A glutamate juts from a helix of the target, with an aspartate beside it and a loop bearing isoleucine and proline nearby. The target is a GIY-YIG domain-containing protein from Methanohalophilus, and the binder is an 81-residue helical minibinder.

Target sequence: MCPKGTYCLILKTGGCTVSVGSLKSIVFEAGYYVYVGSALGPGGLKRMYRHQKLAREKDKNPRWHIDYLLVHPDFEFVDVVYTCSEKHIECGIADNLQGNYVLKFGCSDCSCQSHLFHRLTCPVNEIQAAIEDIGQIPKTLSENDDS

Starting binder: NLPFLSLEELQRRARALAHRMSPRERERINYLLERFRQHLEAVERRRREQGAGGISAAQRAADAAEAQRLNRLIQQFLMAQ

Co-folded model of the target and the binder:
């Protein structure tokens, strides 16, 4: 696996209300949610596995906005679509995902309106296209099933 | 405004330009060509399974738009070589 990149985390819920730290309570409609995250920091793309583990075990206090969803019992981990690059392309991917979104989710250091998007159907193909459109190669965590 | 090219023609052009490509560039063009091939196969399978009259206008438009998108991405990549 490449060390660094950008990832799109896919979660599913039947609908719930979650208190998300500084964002307060947010109503999450039933469907799929896509979180666009950076893996350019020290841990790199290992962060995808930490999110998967947190979503499975739900055993730690949340630190980031996304953690509040990962630990919530009504949110289910579905998959991650990611790309390998040391470039800062997170907002480029987020811009290509347009449509329904959760305002200001994950947007502390950019001009994007959100890094969390809502879809009624599984968005794997849409995310792949968004990554292809910015000149990158998408990879899917479930397809790499080599643990 | 790029003309739509067949998969065979795109493969031929990619082979002709392969010597100019880095390993990462070869990985990307091979990925895009396979994605285009898979899309064309999925469209053909849908036509066989549902018949032409069983496919909505919205589905036909989406299938055509995706084919055009992949075609443009491949051609733009090859033109930059």
């Amino acid at each position: 696996m490449c060390p660094k990149g950008t990832y799109c985390l896919i979660l599913k819920t039947g609908g719930c209300t979650v208190s998300v730290g500084s964002l307060k309570s947010i109503v999450f409609e039933a469907g799929y949610y896509v979180y666009v995250g950076s893996a350019l920091g020290p841990g790199g793309l290992k962060r995808m596995y930490r999110h998967q583990k947190l979503a499975r075990e739900k055993d730690k206090n949340p630190r980031w906005h996304i953690d509040y969803l990962l630990v919530h019992p009504d949110f289910e981990f579905v998959d991650v679509v990611y790309t390998c690059s040391e470039k800062h392309i997170e907002c480029g991917i987020a811009d290509n995902l347009q449509g329904n979104y959760v305002l200001k989710f994950g947007c502390s250091d950019c001009s994007c309106q959100s890094h969390l998007f809502h879809r009624l159907t599984c968005p794997v193909n849409e995310i792949q296209a968004a990554i292809e459109d910015i000149g990158q190669i998408p990879k899917t965590l479930s397809e790499n099933d080599d643990s | 405004n790029l003309p739509f090219l067949s998969l065979e023609e795109l493969q031929r052009r990619a082979r002709a330009l392969a010597h100019r490509m880095s390993p990462r560039e070869r990985e990307r063009i091979n990925y895009l060509l396979e994605r285009f091939r898979q899309h064309l196969e999925a469209v053909e399978r849908r036509r066989r399974e549902q018949g032409a009259g069983g496919i909505s206008a919205a589905q036909r438009a989406a299938d055509a738009a995706e084919a055009q998108r992949l075609n443009r991405l491949i051609q733009q990549f090859l033109m930059a070589q």

All structures and binding effects here are computed, not measured. Each trial makes replacements in the current lead, the best binder so far, beginning with the starting design.

## Trial 1

Problem: Does binding survive changing arginine 28 to isoleucine, arginine 69 to asparagine and leucine 73 to tyrosine?

Solution: No, predicted binding weakens sharply, and no reliable pose emerges. In the current lead, Arg69 forms salt bridges with target Glu132 and Asp133. Losing them is a plausible cause, though the replacements cannot be separated.

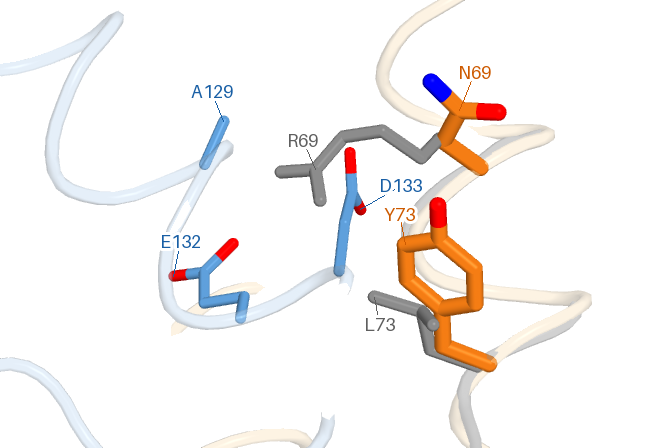
Leucine 73 to tyrosine and arginine 69 to asparagine, overlaid on the earlier pose, with old side chains gray, new ones orange and target Ala129, Glu132 and Asp133 blue. Dashes in these pictures mark polar contacts in a single prediction; the discussion ignores those that don't recur across predictions.

## Trial 2

Problem: What is the binding outcome of arginine 28 to tyrosine, arginine 35 to lysine and leucine 73 to histidine?

Solution: A predicted reduction. Binder Lys35 keeps the arginine's salt bridge to target Glu132, while Tyr28 and His73 add hydrogen bonds to that glutamate's backbone. These contacts do not explain the decline.

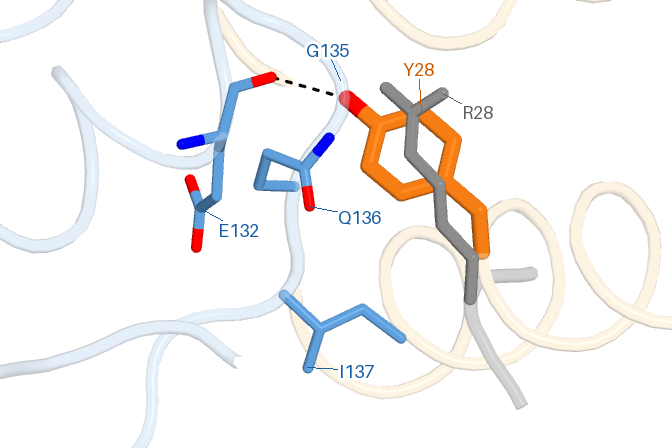
Arginine 28 to tyrosine, beside target Glu132, Gly135, Gln136 and Ile137.

## Trial 3

Problem: Does changing alanine 16 to arginine and arginine 28 to isoleucine loosen the binder's hold?

Solution: No, the modelled hold becomes firmer, and this variant becomes the current lead. Ile28 keeps the arginine's contact with target Ile137 but not Gly135, and binder Leu73 now reaches target Asp133. Pairing nonpolar side chains may help, though position 16, without lasting contact before or after, could also contribute.

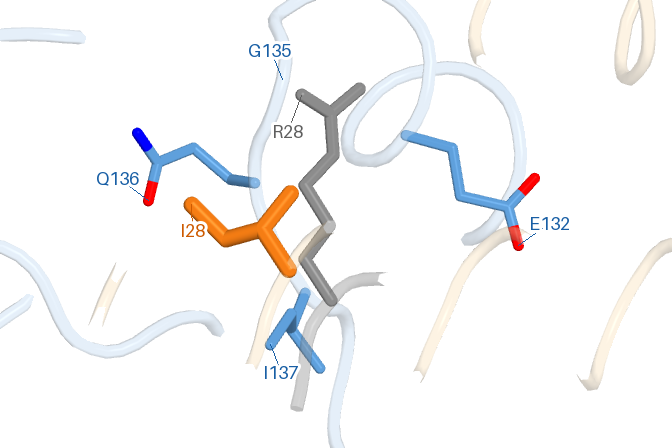
Arginine 28 to isoleucine, beside target Gly135 and Ile137.

## Trial 4

Problem: Does the arginine 24 to leucine variant outperform the current lead?

Solution: No, it is predicted to underperform badly, with no dependable placement. Arg24 hydrogen-bonds to target Gln136 and the backbone of target Cys84. Leucine's side chain cannot do this and probably suits these polar surroundings poorly.

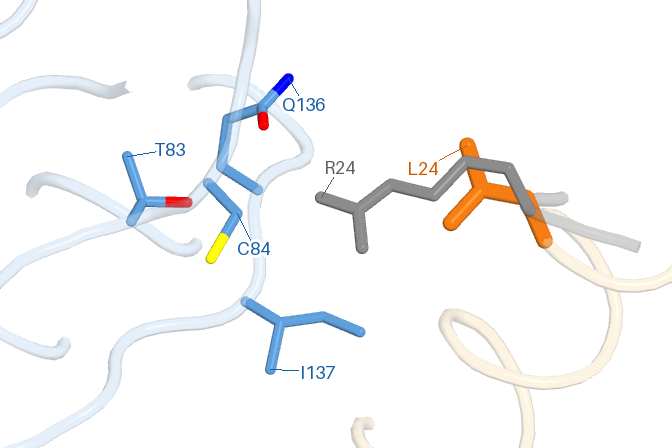
Arginine 24 to leucine, beside target Cys84 and Gln136.

## Trial 5

Problem: If built, would a variant with tyrosine 31 to asparagine, arginine 35 to histidine and arginine 69 to valine beat the current lead?

Solution: Probably not; it is expected to fall far short, and its pose is uncertain. It gives up the arginines that pair with target Glu132, along with the ring lying against target Ile137 and Pro138. Any of these losses could matter.

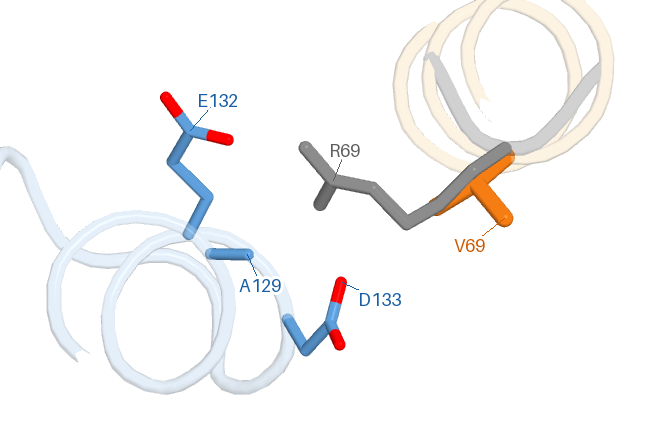
Arginine 69 to valine, overlaid on the earlier pose near target Ala129, Glu132 and Asp133.

## Trial 6

Problem: Keep, cut or indifferent: tyrosine 31 to threonine, arginine 69 to valine and leucine 73 to phenylalanine?

Solution: Cut; computed binding worsens greatly, leaving no convincing complex. Threonine probably cannot span target Glu132, Ile137 and Pro138 as tyrosine does, valine cannot form salt bridges, and phenylalanine adds bulk beside the target's acids.

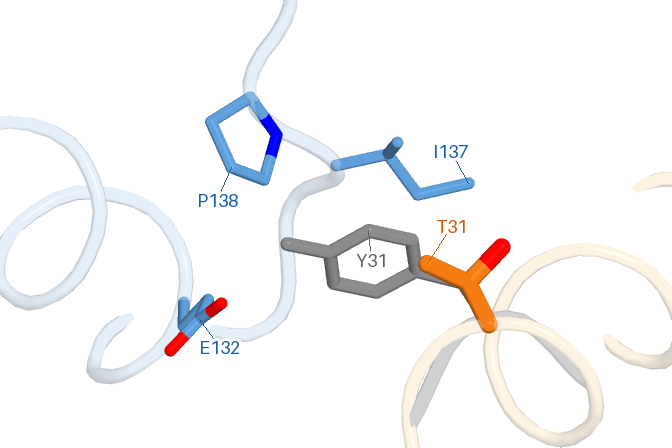
Tyrosine 31 to threonine, overlaid on the earlier pose near target Glu132, Ile137 and Pro138.

## Trial 7

Problem: Does binding survive changing arginine 35 to asparagine?

Solution: No, predicted binding weakens severely, with no settled pose. This lone replacement removes a salt bridge to target Glu132. Asparagine is shorter and neutral, suggesting that the position needs reach, positive charge or both.

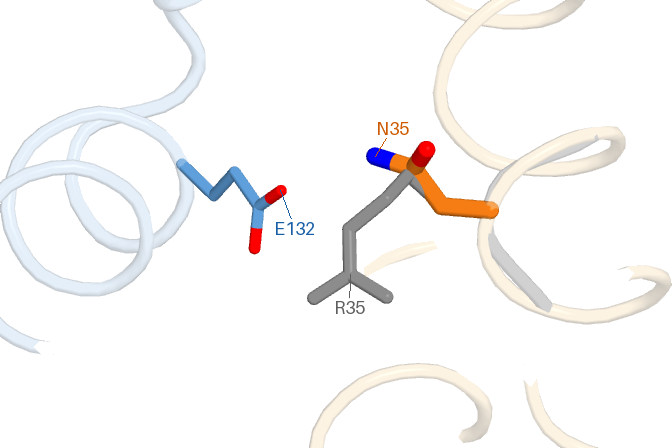
Arginine 35 to asparagine, overlaid on the earlier pose near target Glu132.

## Trial 8

Problem: What is the binding outcome of arginine 24 to glutamine and alanine 80 to glutamine?

Solution: No meaningful shift is predicted, so the current lead stays. Gln24 loses the hydrogen bonds to target Cys84 and Gln136, and position 80 has no persistent contact either way. Those bonds therefore look dispensable, unless Gln80 compensates. Leucine's trouble in trial 4 may instead be its nonpolar character.

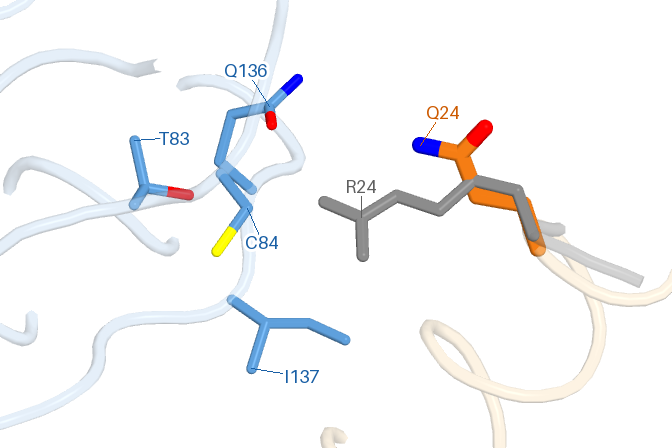
Arginine 24 to glutamine, beside target Cys84 and Gln136.

## Trial 9

Problem: Does changing tyrosine 31 to arginine and leucine 73 to asparagine loosen the binder's hold?

Solution: Yes, the modelled hold is much reduced, and the binder cannot be placed reliably. Tyr31 hydrogen-bonds to target Glu132 and covers the neighbouring loop, while Leu73 rests against target Glu132 and Asp133. Both replacements put strongly polar groups where nonpolar surface had packed, so either could be responsible.

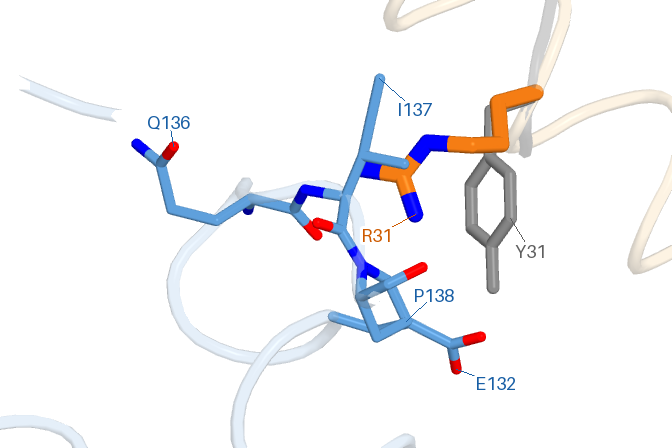
Tyrosine 31 to arginine, overlaid on the earlier pose near target Glu132, Ile137 and Pro138.

## Trial 10

Problem: Does a variant with arginine 24 to isoleucine, glutamate 27 to aspartate and arginine 35 to glycine outperform the current lead?

Solution: No, it is predicted to do far worse, without a trustworthy pose. Position 24 turns nonpolar, the side chain at 27 that meets target Ile137 shortens, and glycine removes a salt bridge to target Glu132 while possibly destabilizing the binder's second helix.

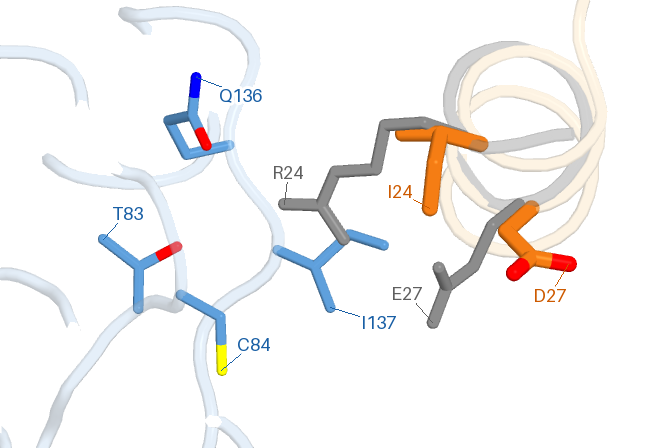
Arginine 24 to isoleucine and glutamate 27 to aspartate, overlaid on the earlier pose near target Cys84, Gln136 and Ile137.

## Trial 11

Problem: If built, would a variant with arginine 69 to leucine and leucine 70 to methionine beat the current lead?

Solution: Probably not; expected binding falls far short, and no clear arrangement appears. Leu70 only grazes target Glu132, whereas Arg69 pairs with both Glu132 and Asp133. The lost charge is the likelier cause, although it is not isolated.

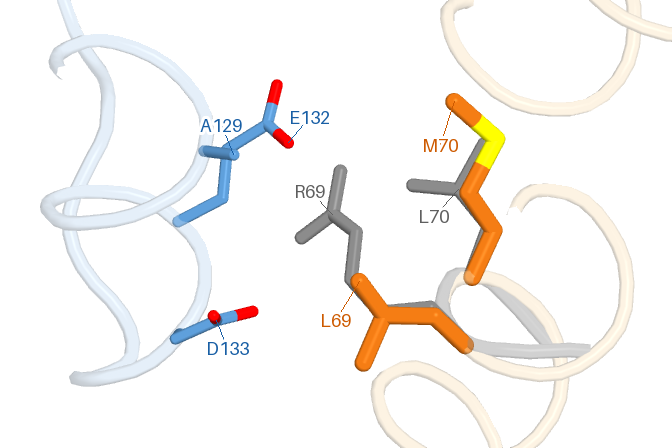
Arginine 69 to leucine and leucine 70 to methionine, overlaid on the earlier pose near target Ala129, Glu132 and Asp133.

## Trial 12

Problem: Keep, cut or indifferent: alanine 42 to glutamate, alanine 61 to arginine and leucine 73 to valine?

Solution: Keep; computed binding improves, and all three enter the current lead. Val73 retains leucine's packing against target Asp133 but not Glu132. Binder Leu32 now meets Glu132, and Arg69 gains packing against Asp133 and a hydrogen bond to target Ala129's backbone, while Arg24 loses its bond to target Gln136. A smaller residue at 73 may let its neighbours settle closer, though positions 42 and 61 could act without steadily touching the target.

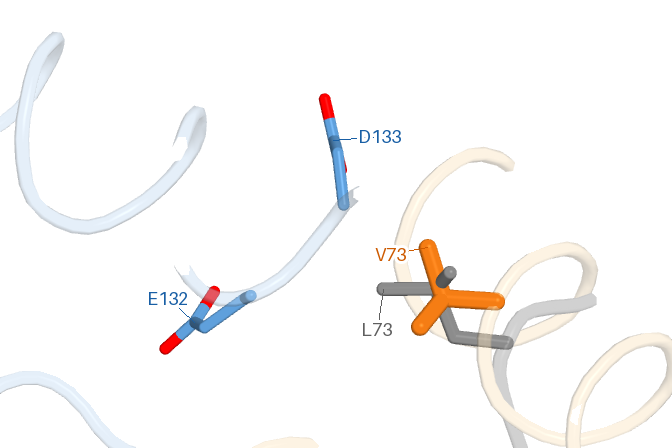
Leucine 73 to valine, beside target Glu132 and Asp133.

## Trial 13

Problem: Does binding survive changing isoleucine 28 to leucine, tyrosine 31 to arginine and arginine 35 to lysine?

Solution: No, predicted binding drops steeply, and the pose is unresolved. Leucine stays nonpolar and lysine stays positive, so suspicion falls mainly on losing the ring against target Ile137 and Pro138, without clearing the milder replacements.

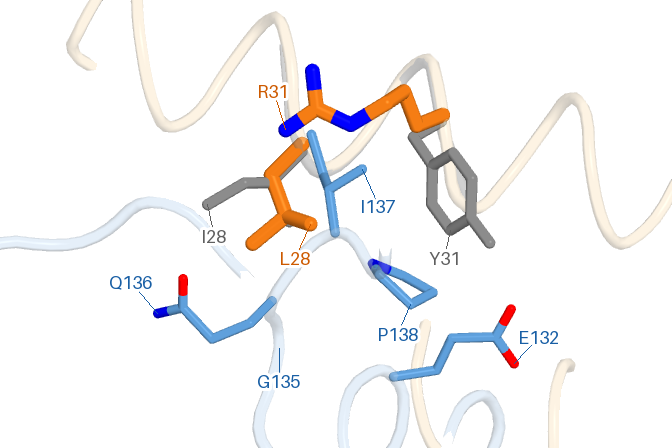
Isoleucine 28 to leucine and tyrosine 31 to arginine, overlaid on the earlier pose near target Glu132, Ile137 and Pro138.

## Trial 14

Problem: What is the binding outcome of valine 73 to alanine?

Solution: A predicted improvement, which joins the current lead. Valine presses against target Asp133, whereas alanine only brushes it and Glu132. Less contact does better here, perhaps because nonpolar bulk crowds these acids, or because alanine favors a helix more than valine does.

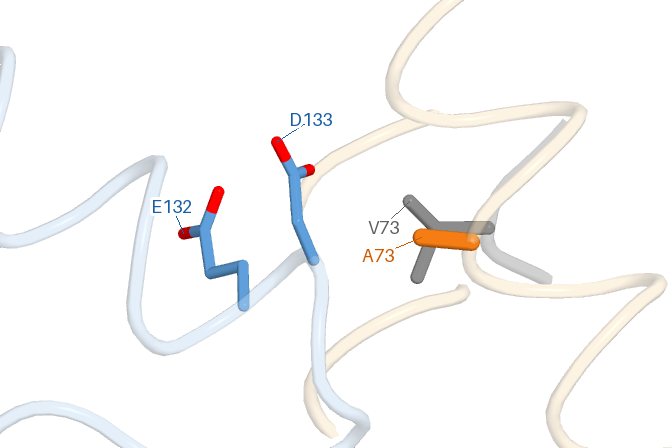
Valine 73 to alanine, beside target Glu132 and Asp133.

## Trial 15

Problem: Does changing arginine 24 to tyrosine, tyrosine 31 to methionine and arginine 35 to glutamate loosen the binder's hold?

Solution: Yes, the modelled hold is greatly reduced, with no credible pose. The side chains that hydrogen-bond to target Cys84 and Glu132 are replaced, and Glu35 probably repels Glu132 where arginine attracts it.

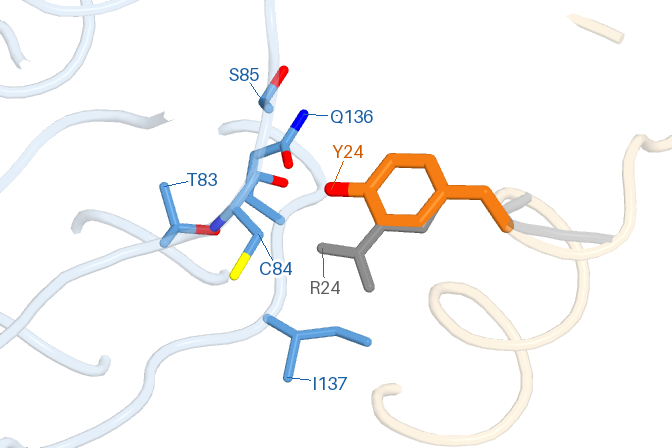
Arginine 24 to tyrosine, overlaid on the earlier pose near target Thr83, Cys84 and Gln136.

## Trial 16

Problem: Does the tyrosine 31 to arginine variant outperform the current lead?

Solution: No, it is predicted to underperform by a wide margin, and its placement is unclear. Arginine could in principle pair with target Glu132, yet that apparently cannot substitute for a tyrosine that hydrogen-bonds to the glutamate while lying across target Ile137 and Pro138.

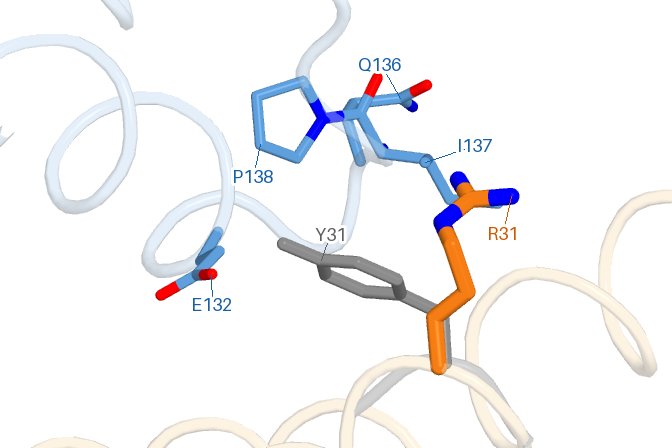
Tyrosine 31 to arginine, overlaid on the earlier pose near target Glu132, Ile137 and Pro138.

## What the target wants

The best design comes from trial 14: NLPFLSLEELQRRARRLAHRMSPREREIINYLLERFRQHLEEVERRRREQGAGGISAAQRRADAAEAQRLNRAIQQFLMAQ

It carries Arg16, Ile28, Glu42, Arg61 and Ala73, and is predicted to bind far better than the start, with a confidently modelled interface.

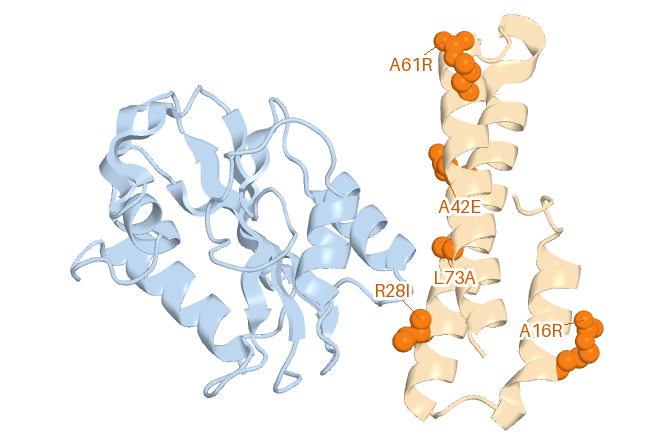
The final complex, with the target pale blue, the binder pale orange and side chains that differ from the start as orange spheres.

The predictions favor a binder organized around target Glu132. They call for long, positive side chains at binder positions 35 and 69, the latter also pairing with target Asp133, and tyrosine at 31 to link Glu132 with target Ile137 and Pro138. Single replacements support Tyr31 and Arg35, while the case for Arg69 rests on combinations.

Around this core, they favor small alanine at binder position 73 and, less certainly, isoleucine at 28 against target Ile137 and arginine or glutamine at 24. They argue against leucine at 24, losing the ring at 31, neutral or acidic residues at 35, uncharged residues at 69 and added bulk at 73.